# A minibinder interface with a DUF1349 domain-containing protein

## The starting interface

The starting design was a 63-residue minibinder that laid two helices against a DUF1349 domain-containing protein from Rhodospirillaceae. All structures and outcomes were computed, and none was tested experimentally.

Target: MTPSPPPPDSGLEIDGPALLQKWSARGTHHVLTPLPRGEFWRDQEGTARFAALPGTKYALALSASDVRPPAFASLWPGIELRVTCAARLGAVLAPGIDAWTAERPFVAGDVAAFDGEGADYRVVESDGMSLRLAPHAGAVCVMVRPILTMMVRDWSLGLLEWEGRHPWRLLLEEV

Starting binder: NDDEEEKKFFKLIFKAVMKIPGVSDEETQKFMVKAQVFVQNMDPDDDLEEPADKLVEILKKAQ

The two are predicted to dock like this:
Amino acid sequence: MTPSPPPPDSGLEIDGPALLQKWSARGTHHVLTPLPRGEFWRDQEGTARFAALPGTKYALALSASDVRPPAFASLWPGIELRVTCAARLGAVLAPGIDAWTAERPFVAGDVAAFDGEGADYRVVESDGMSLRLAPHAGAVCVMVRPILTMMVRDWSLGLLEWEGRHPWRLLLEEV
Amino acid sequence: NDDEEEKKFFKLIFKAVMKIPGVSDEETQKFMVKAQVFVQNMDPDDDLEEPADKLVEILKKAQ
Repeated sequence: MTPSPPPPDSGLEIDGPALLQKWSARGTHHVLTPLPRGEFWRDQEGTARFAALPGTKYALALSASDVRPPAFASLWPGIELRVTCAARLGAVLAPGIDAWTAERPFVAGDVAAFDGEGADYRVVESDGMSLRLAPHAGAVCVMVRPILTMMVRDWSLGLLEWEGRHPWRLLLEEV
Repeated sequence: NDDEEEKKFFKLIFKAVMKIPGVSDEETQKFMVKAQVFVQNMDPDDDLEEPADKLVEILKKAQ
């Protein structure tokens, strides 16, 4: 049986004052989910209504199985962690708008930008919060890897006795 | 899914959305967010091309 190649480096990093050291893992499964923001009600006719609030916050579910899992003993609900996501979030720049400021920090050196024909655009400068593209005539989508400040909601740690591995799960919500 | 496959997926989606008449920049941004969530919830071994076609059809019907 040919051994499977190792999983690729995801770029995911987790850090914070409550961790003994910054943690990054190959093969961590992560799911970034927008949290609903707004008010739900029913009108006089019983029809469900929703008024969305501006801005989007995210929940993040992380899971993996490691020989040496993260040191979760110091993580309490409400502890803040900084998460450099592997997944990308996007924004659309209108035609003629070359500058963009994100709602949150992002990895400055890892930006994908492309127009509606699929042509790539060069990022001229980025400081990890803002970026500027080379001039373009049409709308451009930018995709960045966000850096989120997240609050610990829950975690769990187990043991797979025949492999000596610890499956773990960490649930986070953006502050 | 690897990073290059995700980029191809988003290029396909953006290309299709930009061809839909009357879609505003705000609607385009909302759809790109939905596409991002969709990709994050997929099995990492799944091919992204067929799901991209399905998402574009859903967007066209919602317009």

On binder helix 1, Phe14 sat among target Val92, Phe114 to Gly116 and Ala139 to Cys141, while Asp3 and Lys11 formed salt bridges with target Arg88 and Asp120, respectively. On helix 2, Gln29, Gln36 and Gln40 hydrogen-bonded to the target backbone.

Each trial mutated the incumbent, the best design so far. Residues belong to the binder unless marked as the target's.

## The contact faces of both helices

Trial 1 put tryptophan in place of Phe10, leucine in place of Asp25, asparagine in place of Gln29 and histidine in place of Gln36. Phe10 had touched target Met143, and the glutamines had bonded to target Val92 and Arg88. When these mutations entered the incumbent, predicted binding held steady, and they were not kept. Trp10 added target Phe114, and both backbone hydrogen bonds survived, suggesting that other polar side chains could supply them.

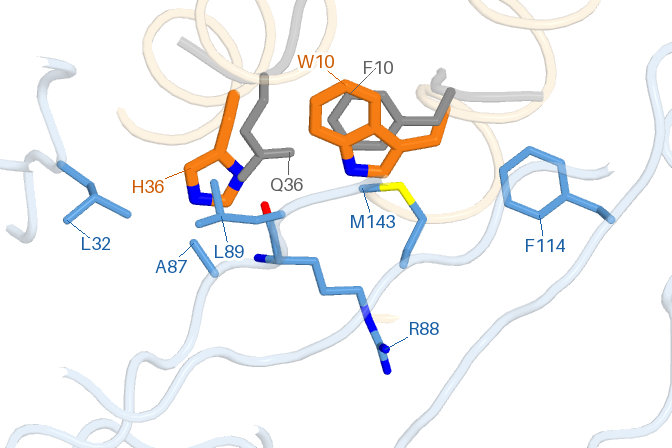
Histidine in place of Gln36 and tryptophan in place of Phe10 near target Arg88 and Met143, with old side chains gray, new ones orange and target residues blue. In every panel, a dashed line is a polar contact in that particular model; the text follows the consensus of the predictions, so the two can differ.

Trial 2 put tryptophan in place of both Asp3 and Lys11, glutamine in place of Lys7 and tyrosine in place of Met32. The first two had formed the salt bridges, and Lys7 had touched target Ala112. This variant was predicted to bind far worse. It had no reliable placement, leaving the cause unresolved.

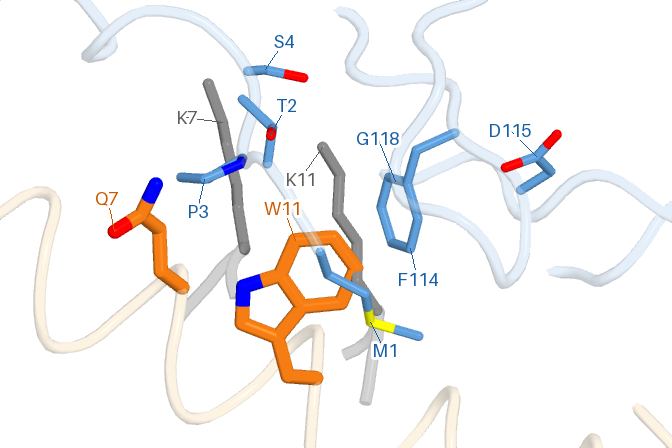
Tryptophan in place of Lys11 and glutamine in place of Lys7, with target Phe114 and Gly118.

Trial 3 put alanine in place of Lys7, threonine in place of Phe10, methionine in place of Lys11 and isoleucine in place of Thr28. The originals had contacted target Ala112, Met143, Phe114 and Val92, respectively. The set was expected to weaken the complex greatly. No dependable pose emerged, perhaps because helix 1 lost packing surface.

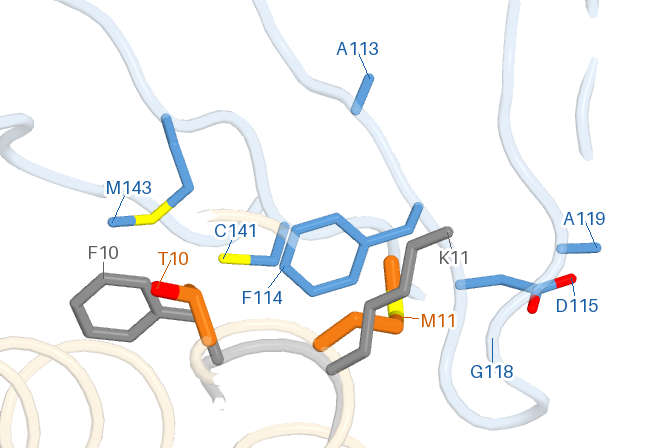
Methionine in place of Lys11 and threonine in place of Phe10, overlaid on the incumbent's pose near target Phe114 and Met143.

Trial 4 put leucine in place of Asp3, tyrosine in place of Lys11 and methionine in place of both Gln36 and Gln40. These had made polar contacts with target Arg88, Asp120 and Leu32. With the mutations introduced, predicted binding declined sharply. The pose was uncertain, plausibly because so many polar interactions were removed together.

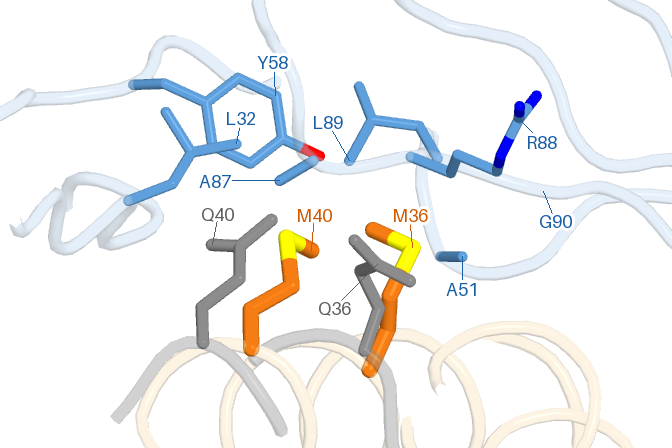
Methionine in place of Gln36 and Gln40, with target Leu32 and Arg88.

## The surface around target Phe114

Trial 5 put methionine in place of Phe14, which had nestled between target Val92 and Phe114, and threonine in place of Gln40, which had bonded to target Leu32. The resulting variant bound far worse in the prediction. It could not be placed reliably, and either mutation could have been responsible.

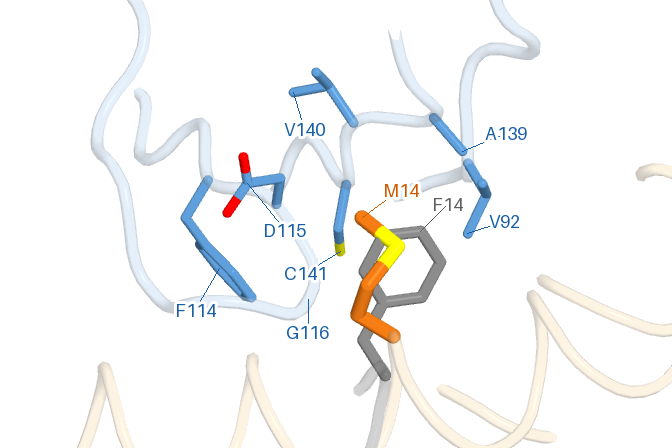
Methionine in place of Phe14, with target Val92, Phe114 and Cys141.

Trial 6 put glutamate in place of Lys11 and leucine in place of Phe14, both former contacts of target Phe114. The pair was expected to leave the complex much weaker. No trustworthy pose remained. Repulsion from target Asp120 and loss of the aromatic ring were both possible causes.

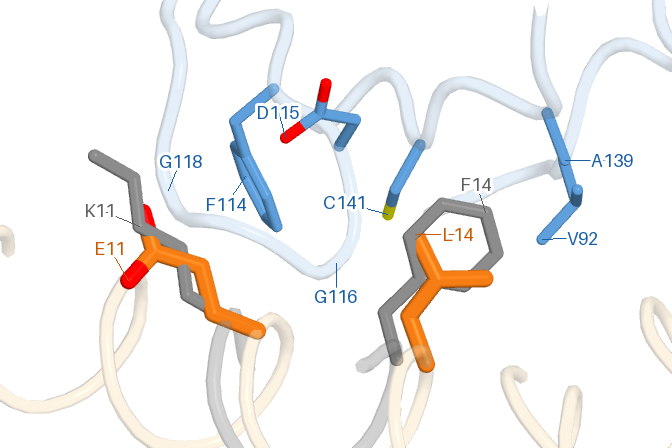
Leucine in place of Phe14 and glutamate in place of Lys11, with target Phe114 and Gly118.

Trial 7 put lysine in place of Asp3, leucine in place of Lys11, phenylalanine in place of Met32 and alanine in place of Val37. The first two had formed salt bridges, Met32 had grazed target Cys141, and Val37 had touched target Pro34. On their introduction, computed binding stayed about level, and the incumbent stood. The pose shifted: Lys3 paired with target Asp110, Glu6 paired with target Arg88, Leu11 lay against target Phe114, and Phe32 met target Gly90 and Cys141. These contacts may have offset those lost.

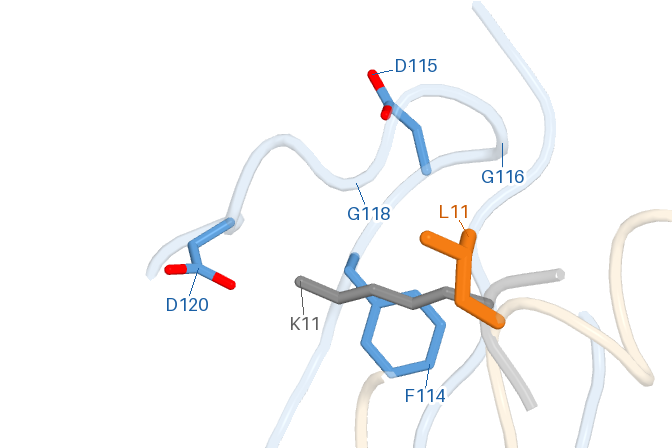
Leucine in place of Lys11, with target Phe114 and Asp120.

Trial 8 put glycine in place of Lys11, which had engaged target Phe114, Gly118 and Asp120. This variant was predicted to bind worse, and its pose was uncertain. Glycine offers no side chain for packing or charge pairing and tends to destabilize helices, and either effect could explain the decline.

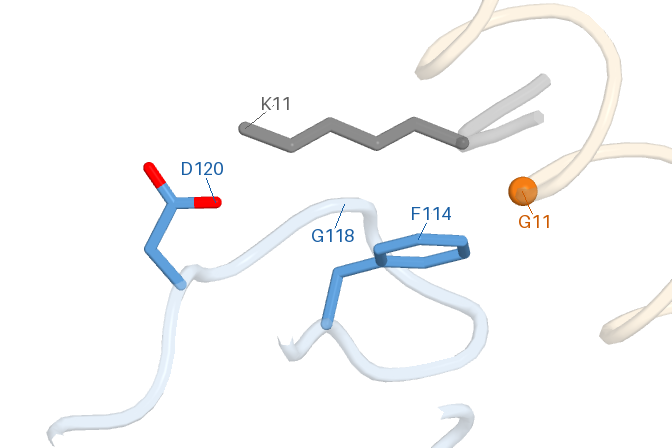
Glycine in place of Lys11, with target Phe114, Gly118 and Asp120.

Trial 9 tested only leucine in place of Phe14, the ring lying among target Val92, Phe114 and Cys141. The mutation was expected to weaken the complex severely. No reliable pose was found, suggesting that a smaller, branched side chain could not fill the space occupied by the flat ring.

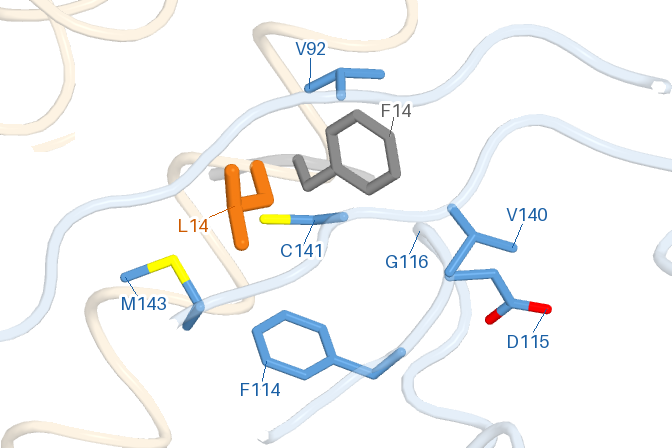
Leucine in place of Phe14, with target Val92, Phe114 and Cys141.

## The interface margins and center

Trial 10 put leucine in place of Asp25, which had brushed target Ala94 and Pro95, and aspartate in place of Val33, which had grazed target Tyr58. When both were introduced, predicted binding improved, and the variant became the incumbent. Leu25 rested against target Ala94, while Asp33 only skimmed target Gly90. Leucine plausibly suited that nonpolar edge, but it had also appeared in trial 1 without a net gain, and neither mutation was tested alone.

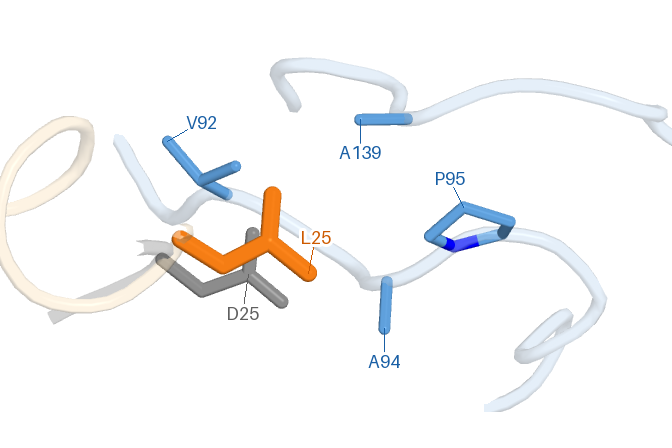
Leucine in place of Asp25, with target Ala94 and Pro95.

Trial 11 put aspartate in place of Glu6, leucine in place of Met18, glutamine in place of Met32 and serine in place of Gln40. Met18 had touched target Ala139, and Gln40 had bonded to target Leu32. The prediction for this variant was far poorer binding, with no dependable pose. Serine may have been too short to reach the target backbone, although its effect was not isolated.

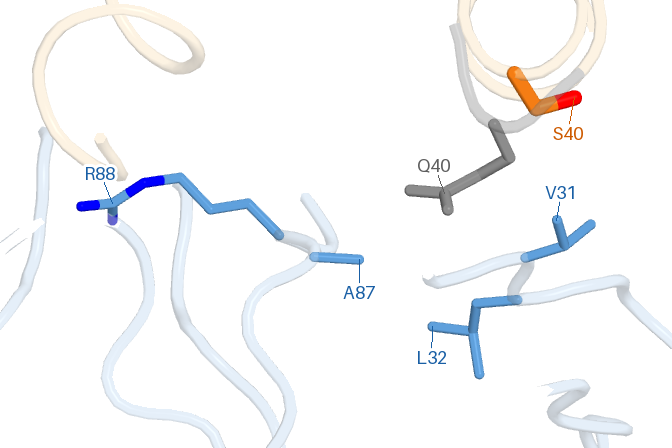
Serine in place of Gln40, overlaid on the incumbent's pose near target Leu32 and Ala87.

Trial 12 put glutamine in place of Glu6, which lacked a steady contact, and leucine in place of Phe14, still seated against target Phe114 and its neighbors. The pair was expected to weaken the complex. Leu14 touched only target Asp115 and Gly116, supporting the inference that leucine underfilled the hydrophobic site.

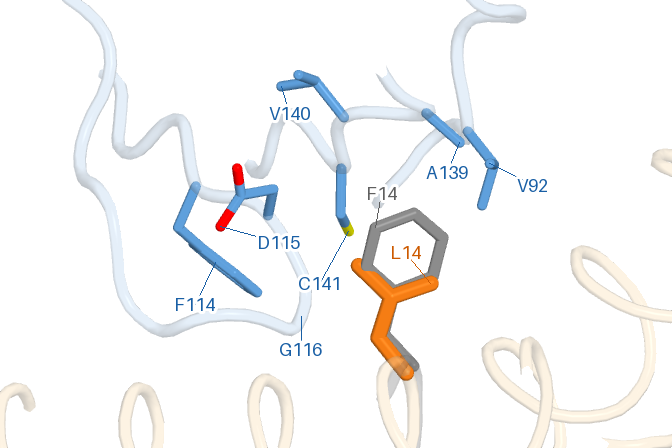
Leucine in place of Phe14, with target Phe114, Asp115 and Gly116.

## Helix 2 and the surface around target Arg88 and Met143

Trial 13 put serine in place of Asn1, methionine in place of Phe31, threonine in place of Gln36 and phenylalanine in place of Val39. Only Gln36 had held a steady contact, with target Leu89. With these mutations, modelled binding improved, and all four were carried forward. Thr36 made only glancing contact, but Glu6 now bonded to the backbone of target Arg88 and touched target Met143. The benefit may have been indirect and could not be assigned to one mutation.

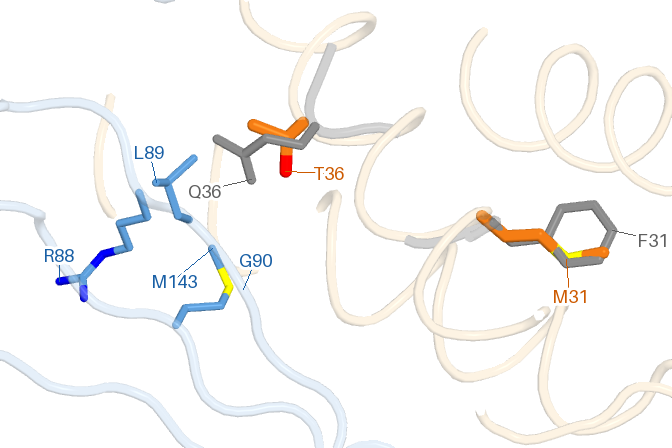
Threonine in place of Gln36 and methionine in place of Phe31, with target Arg88 and Leu89.

Trial 14 put valine in place of Phe38, which had no consistent target contact. The mutation was expected to strengthen the complex and was retained. Val38 also stayed clear of the target, but Thr36 bonded to the backbone of target Arg88, Lys7 reached target Met143, and Met32 settled against target Cys141. The smaller residue may have adjusted how the helices sat.

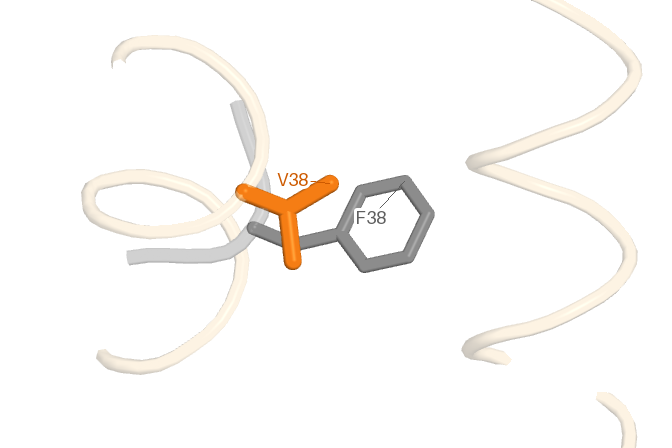
Valine in place of Phe38, with no target residue near enough to draw.

Trial 15 put glutamate in place of Asp3, glutamine in place of Glu6, threonine in place of Phe14 and valine in place of Lys15. The acidic pair had engaged target Arg88, and the other two had both contacted target Gly116. Once these entered the incumbent, predicted binding fell steeply, with no reliable placement. Loss of Phe14 was a likely contributor, given trial 9.

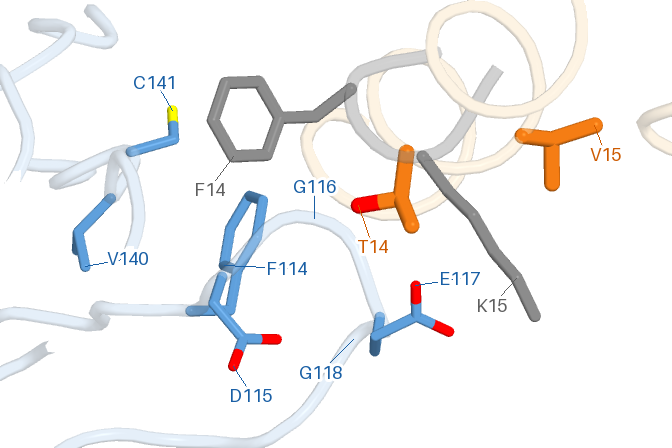
Threonine in place of Phe14 and valine in place of Lys15, overlaid on the incumbent's pose near target Phe114 and Gly116.

Trial 16 put asparagine in place of Ser1, which had brushed target Asp9, and tyrosine in place of Thr36, which had bonded to target Arg88. This variant was computed to bind far worse. Tyr36 lay against target Leu32, Ala87 and Leu89, but the contacts gained in trial 14 disappeared. The bulky ring may have disturbed the fit, though it was not tested alone.

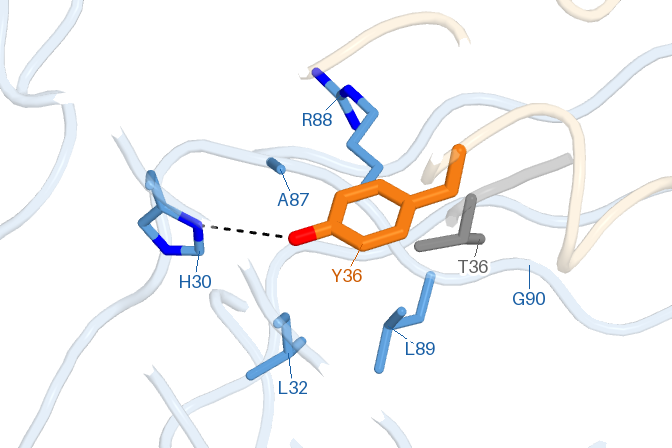
Tyrosine in place of Thr36, with target Leu32, Ala87 and Leu89.

Trial 17 put tyrosine in place of Phe10, leucine in place of both Phe14 and Gln40, and serine in place of Asn41. Both rings had touched target Phe114, and Gln40 had bonded to target Leu32. The set was expected to weaken the complex greatly. Its pose was uncertain, and the loss of Phe14 may again have sufficed.

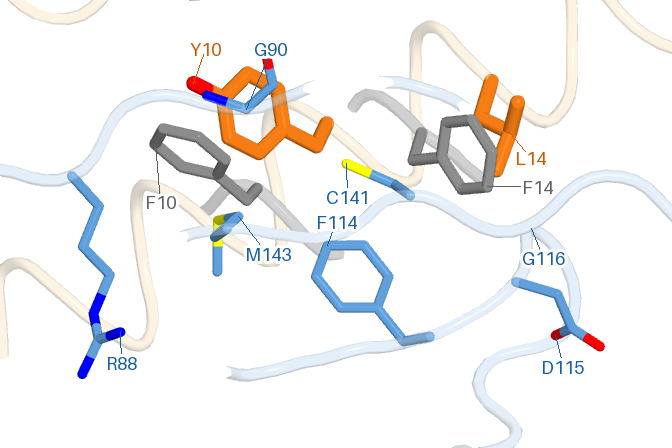
Leucine in place of Phe14 and tyrosine in place of Phe10, with target Phe114 and Met143.

Trial 18 put histidine in place of Phe10, which had rested against target Phe114 and Met143. When it was introduced, predicted binding declined. His10 kept both neighbors, while Lys7 lost target Met143. The more polar ring probably suited this hydrophobic patch less well.

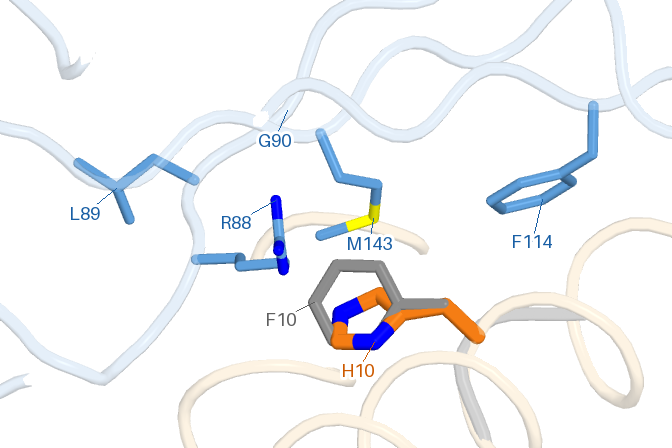
Histidine in place of Phe10, with target Phe114 and Met143.

## The whole interface

The best design came from trial 14 and carried Ser1, Leu25, Met31, Asp33, Thr36, Val38 and Phe39. It had a confidently modelled interface and was predicted to bind far better than the start.

Final binder: SDDEEEKKFFKLIFKAVMKIPGVSLEETQKMMDKATVVFQNMDPDDDLEEPADKLVEILKKAQ

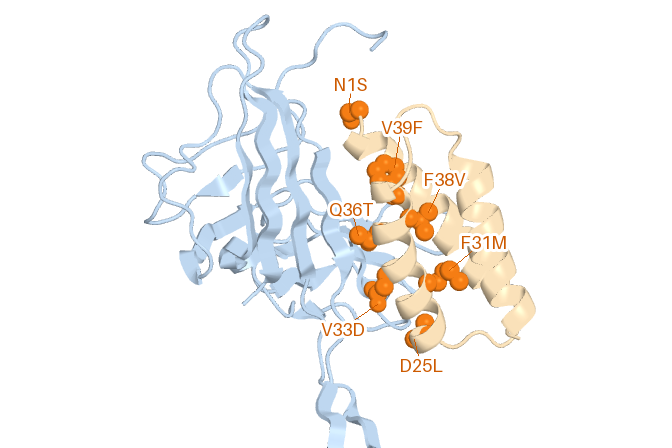
The final complex, with the target pale blue, the binder pale orange and side chains that differ from the start as orange spheres.

The predictions favored phenylalanine at binder position 14, filling the site among target Val92, Phe114 and Cys141, and a nonpolar aromatic ring at position 10. Position 11 appeared to need a side chain that could lie against target Phe114. Lysine did so while pairing with target Asp120, and leucine was tolerated in one combination.

The favored design also placed acidic residues at positions 3 and 6 beside target Arg88, leucine at 25 against target Ala94, and polar side chains at 29, 36 and 40 that bonded to the target backbone. Away from the interface, valine was preferred to phenylalanine at 38. The predictions argued against replacing Phe14, against glycine at 11 and histidine at 10, and, less certainly, against tyrosine at 36.